# Tuning a minibinder against a sigma-54 factor interaction domain

The surface this binder covers combines an extended loop near the target's N-terminus with neighbouring helices, where leucines and alanines lie among charged and polar side chains. The target is a sigma-54 factor interaction domain-containing protein from a Candidatus Rokubacteria bacterium, and the binder is a helical chain of 66 residues.

Target sequence: MGRPALPLSEAALAALERNDWPGNARELQNCLRQALALADGSAITVADLRLPAREPAREDSGADEAVLAMLRLHGFDMQATARALGWDRSTVTQRLKGLGFRAVVDSNGDRGKAALELAGDPALSRMVELKLREYSEHLLRVVESFGSSDEAIAACRKRFKNLPERHFRSLELLVRQHFDRRSSTVKV

Starting binder: QSELERRFARHRRRFGLPFAILAFSAQIQSELGLRLEKETFREQLRPFYSEEKVERAAGEMEPYFQ

All structures and binding outcomes here are computed, and none is measured in a laboratory. Each candidate is made from the working design, the best so far, and compared with it.

## F24L

Is F24L likely to reinforce the interaction with the target? Yes, the model predicts so. In the binder's second helix, Phe24 rests on the target's Ala25, Leu28 and Gln29. Leucine gives up Ala25 but reaches target Leu32, while binder Leu4 picks up Ala25. A branched aliphatic side chain may fit this leucine-lined patch better than a flat ring. This candidate becomes the working design.

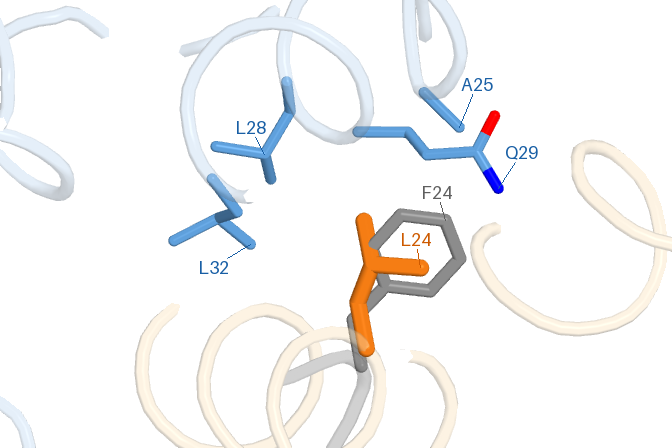
F24L beside target Ala25, Leu28, Gln29 and Leu32, with the old side chain gray, the new one orange and target residues blue. Throughout, dashed lines are the polar contacts of just the one model drawn; the discussion ignores those that don't recur across predictions.

## L4F and L17V

Is the candidate with L4F and L17V expected to bind worse? Yes, worse. In the first helix, Phe4 keeps target Gln29 but loses Ala25, and in the second, the shorter Val17 only grazes target Glu17. Contacts appear elsewhere, including with target Trp21 and Pro22, but binder Leu24 loses its packing. That disturbance may explain the decline, though it cannot be traced to either mutation alone. Both are dropped.

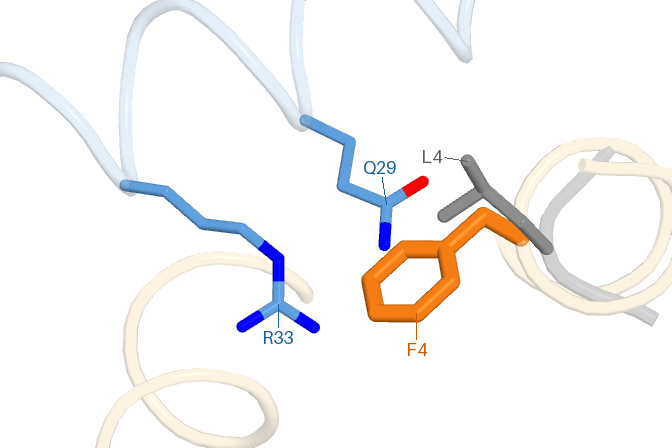
L4F with target Gln29 and Arg33.

## L22V

What is the predicted effect of L22V on binding? It is favourable. Leu22, in the second helix, touches target Leu8 and Leu13, whereas valine touches only Leu13. Meanwhile binder Arg35 gains a hydrogen bond to the target's Gly2 backbone and packs against Pro4, and binder Pro47 meets target Glu10. The smaller side chain may let neighbouring parts settle closer. L22V joins the working design.

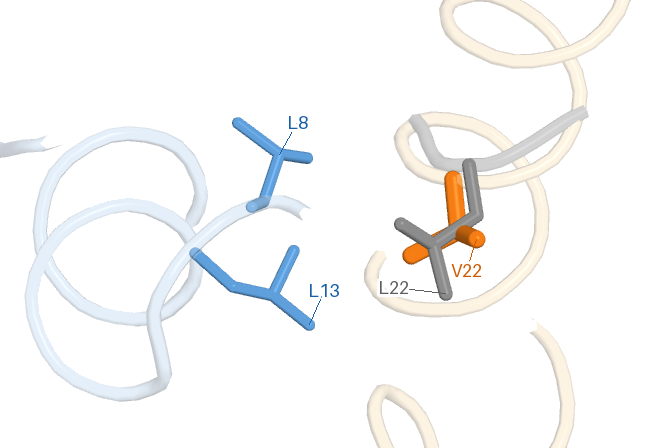
L22V with target Leu8 and Leu13.

## R35K

Is R35K likely to strengthen the interaction? No, predicted binding stays about the same. Arg35 lies in the loop after the second helix and pairs backbone to backbone with target Arg3 and Ala5. Lysine preserves that pairing while losing the contacts with Gly2 and Pro4, which suggests those two are dispensable. The working design keeps arginine.

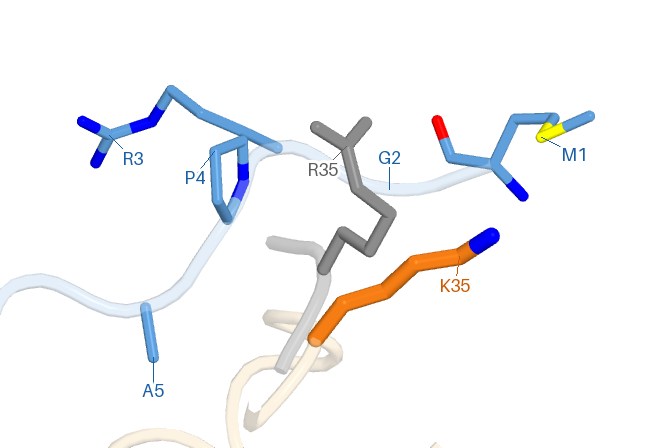
R35K with target residues Met1 to Ala5.

## R35L

Does the model expect R35L to bind worse? No, about equally. Leucine removes the positive charge, the Gly2 hydrogen bond and the Pro4 contact, but leans on target Gly2 and retains the backbone bonds to Arg3 and Ala5. This position appears to work mainly through its main chain. The mutation is not adopted.

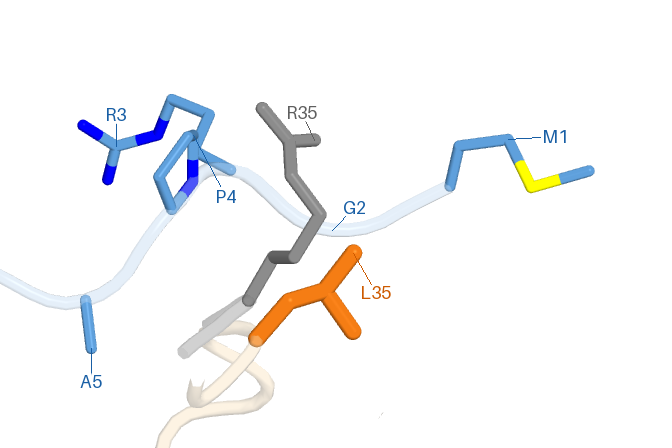
R35L with target residues Met1 to Ala5.

## L17G and I21L

How do L17G and I21L together affect predicted binding? It suffers. Glycine has no side chain to lay against target Glu17. Leu21 keeps isoleucine's contacts with target Leu13 and Leu16 and adds Glu17 and Leu28. New contacts form with target Trp87, while binder Leu24 loses target Gln29, hinting at a shifted pose. Glycine may also loosen the second helix, but its share of the effect is unknown. Neither mutation is kept.

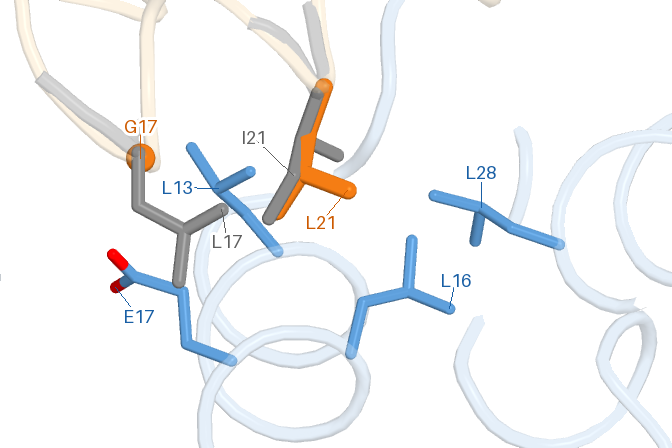
L17G and I21L with target Leu13, Leu16, Glu17 and Leu28.

## P18I and A26D

Are P18I and A26D likely to reinforce the interaction? Yes, computed binding improves. Pro18, early in the second helix, touches only target Glu17, while isoleucine also covers Leu13. Binder Phe48 gains target Glu10, and position 26 has no steady target contact as either alanine or aspartate. Extra hydrophobic cover on Leu13 is a plausible cause, although the mutations are not tested separately. Both are carried forward.

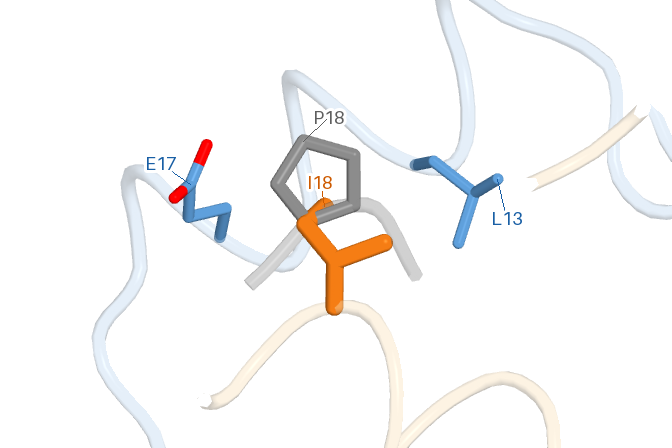
P18I with target Leu13 and Glu17.

## Q29V

Is the Q29V candidate predicted to bind worse? Yes, far worse. The binder's Gln29, late in the second helix, packs against target Ala5 and Leu36 and forms a hydrogen bond with the Leu6 backbone. Valine retains the packing, but its short, nonpolar side chain cannot supply that bond, which may be part of the cost. Glutamine stays.

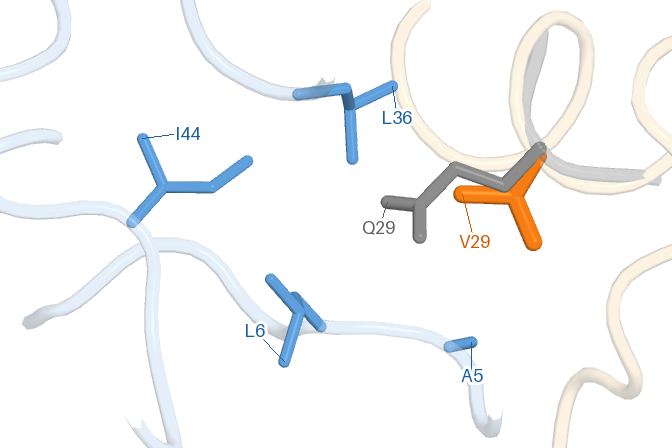
Q29V with target Ala5, Leu6, Leu36 and Ile44.

## Q29Y

What does Q29Y do to modelled binding? It weakens it greatly. Tyrosine keeps the contacts with target Ala5 and Leu36, bonds to the Leu6 backbone and even packs against Leu6, so the contacts do not explain the loss. Taken with valine, this suggests that the site needs glutamine's slim, flexible shape as well as a hydrogen bond. The working design is unchanged.

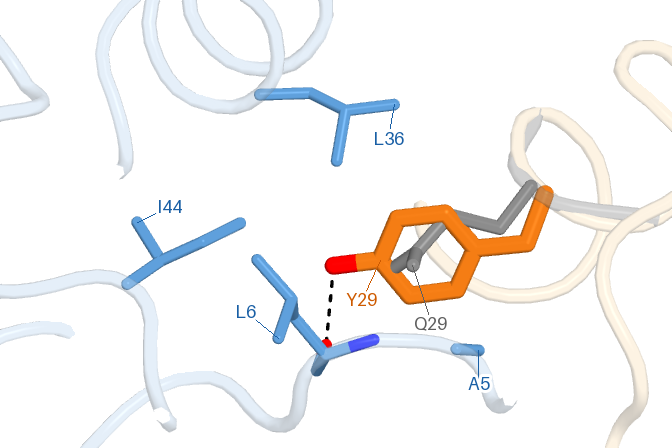
Q29Y with target Ala5, Leu6, Leu36 and Ile44.

## I28D and G33E

Are I28D and G33E likely to tighten the interaction? No, they are predicted to undermine it severely. Ile28, in the second helix, lies against target Gln29, Leu32 and Arg33, while loop residue Gly33 has no steady target contact. With both mutated, the model cannot place the binder reliably. Burying a charge beside target Leu32 could be costly, and so could losing a flexible glycine from the loop. The pair is discarded.

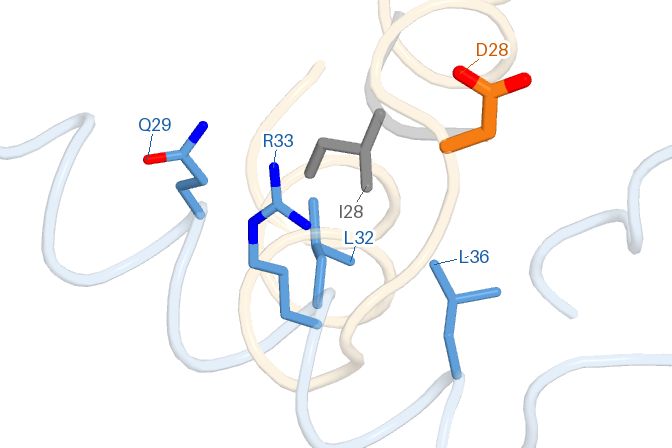
I28D, laid onto the working design's pose, with target Gln29, Leu32, Arg33 and Leu36.

## R35T and T40H

Should a candidate with R35T and T40H be expected to bind worse? Yes, it is predicted to. Thr35 keeps the backbone pairing with target Arg3 and Ala5 but loses Gly2 and Pro4. In the third helix, Thr40 sits against target Pro7, whereas histidine only brushes Pro4, Ala5 and Pro7. Since lysine and leucine are tolerated at 35, suspicion leans toward His40, though threonine is not tested alone. Both are set aside.

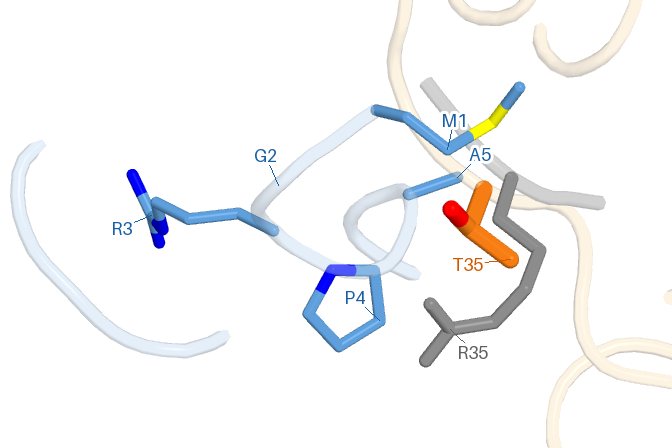
R35T with target residues Met1 to Ala5.

## T40V and F48H

What is the computed effect of T40V with F48H? It is unfavourable. Valine, similar in shape to threonine, still packs against target Pro7. Phe48, in the loop after the third helix, covers target Glu10, Leu13 and Ala14, but the smaller, more polar histidine makes only glancing contact with the first two. Binder Pro47 also loses Glu10. The lost hydrophobic cover is the likelier cause, without being isolated. Neither mutation is retained.

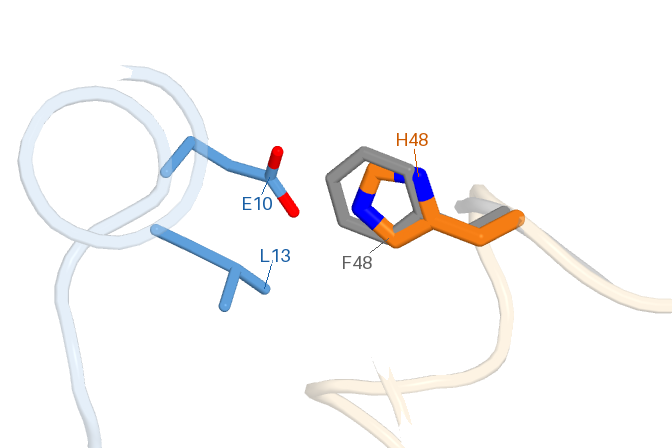
F48H with target Glu10 and Leu13.

## L24Y

Is L24Y likely to reinforce binding? No, the prediction is weaker. Tyrosine keeps target Leu28 and Gln29, and both touches Ala25 and forms a hydrogen bond with its backbone. Like the original phenylalanine, however, it misses target Leu32, which binder Ser25 now contacts. Both aromatic residues fare worse than leucine, suggesting that aliphatic fit matters more here than an added polar bond. Leu24 remains.

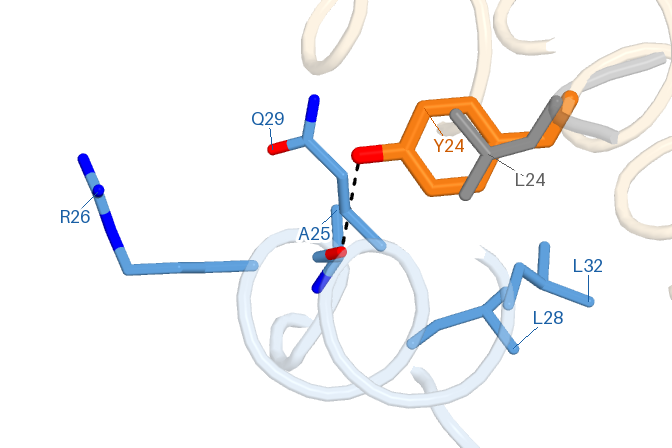
L24Y with target Ala25, Arg26, Leu28, Gln29 and Leu32.

## L32Q and E43R

Is the candidate with L32Q and E43R predicted to bind worse? No, better. Binder position 32, at the end of the second helix, hardly reaches target Leu36 as either leucine or glutamine. Position 43, in the third helix, has no steady target contact before or after. The contacts do not account for the gain, which might reflect the binder's own stability or surface charge. Both mutations enter the working design.

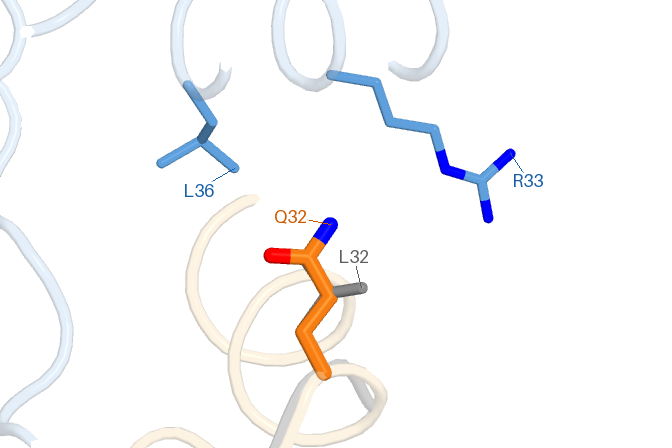
L32Q with target Arg33 and Leu36.

## L4Q and F8L

How do L4Q and F8L change predicted binding? It falls sharply. In the first helix, Gln4 still touches target Gln29, and Leu8 still touches target Ala25 and Leu28. With the same partners before and after, the contacts offer little explanation. One position becomes polar and the other smaller, so together they may bury less hydrophobic surface. The working design keeps Leu4 and Phe8.

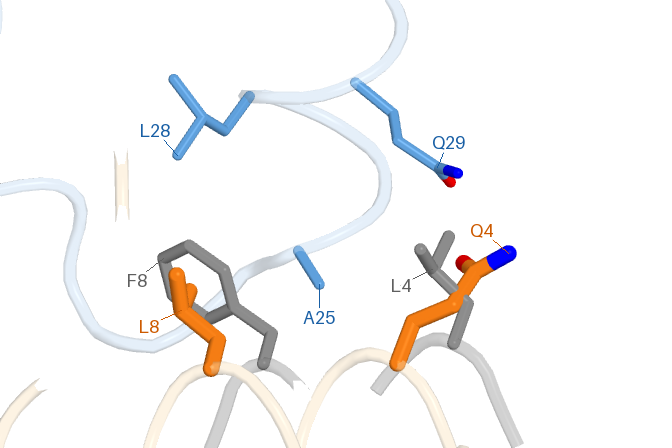
L4Q and F8L with target Ala25, Leu28 and Gln29.

## E5D

Is E5D likely to strengthen the interaction? No, computed binding is essentially unchanged. Glu5, in the first helix, forms a salt bridge with target Arg26 in the starting design but by now only skims Ala25 and Arg26. The shorter aspartate bonds to the Ala25 backbone, and binder Gln1 meets Arg26. Either acid seems acceptable at this edge, and the mutation is not kept.

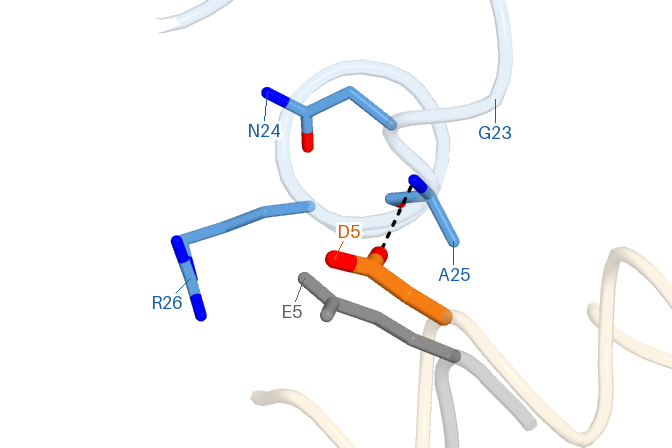
E5D with target Gly23, Asn24, Ala25 and Arg26.

## The overall best design

The best design carries P18I, L22V, F24L, A26D, L32Q and E43R. It is predicted to bind far better than the starting binder, with a confidently modelled interface.

Its sequence: QSELERRFARHRRRFGLIFAIVALSDQIQSEQGLRLEKETFRRQLRPFYSEEKVERAAGEMEPYFQ

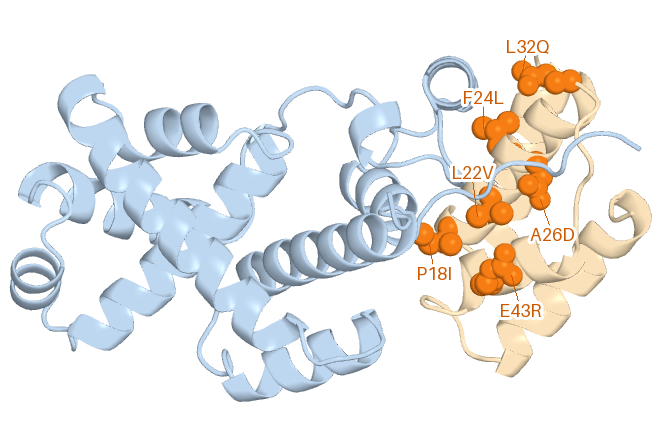
The whole final complex, with the target pale blue, the binder pale orange and the side chains that differ from the start as orange spheres.

## What this target wants from a binder

The predictions favor aliphatic side chains along the binder's second helix. Ile18, Ile21 and Val22 gather around target Leu13, Leu24 spans target Leu28 and Leu32, and Ile28 covers target Leu32 and Leu36. On either side, the aromatic Phe8 rests on target Ala25 and Leu28, and Phe48 on Leu13 and Ala14. Except at 22 and 24, support for these choices comes from paired mutations.

Along the target's N-terminal loop, the models favor backbone hydrogen bonds. Binder Gln29 bonds to Leu6 and tolerates neither valine nor tyrosine, while position 35 pairs with Arg3 and Ala5 and accepts arginine, lysine or leucine. Binder Gln44 bonds to target Leu8, and binder Glu31 forms a salt bridge with target Arg33, though neither is varied.

The predictions argue against aromatic rings at binder position 24 and against replacing Gln29. Less directly, they discourage charge at 28, histidine at 40 or 48, shorter side chains at 17, and changes to Leu4 and Phe8. Additional contacts alone do not ensure better predicted binding.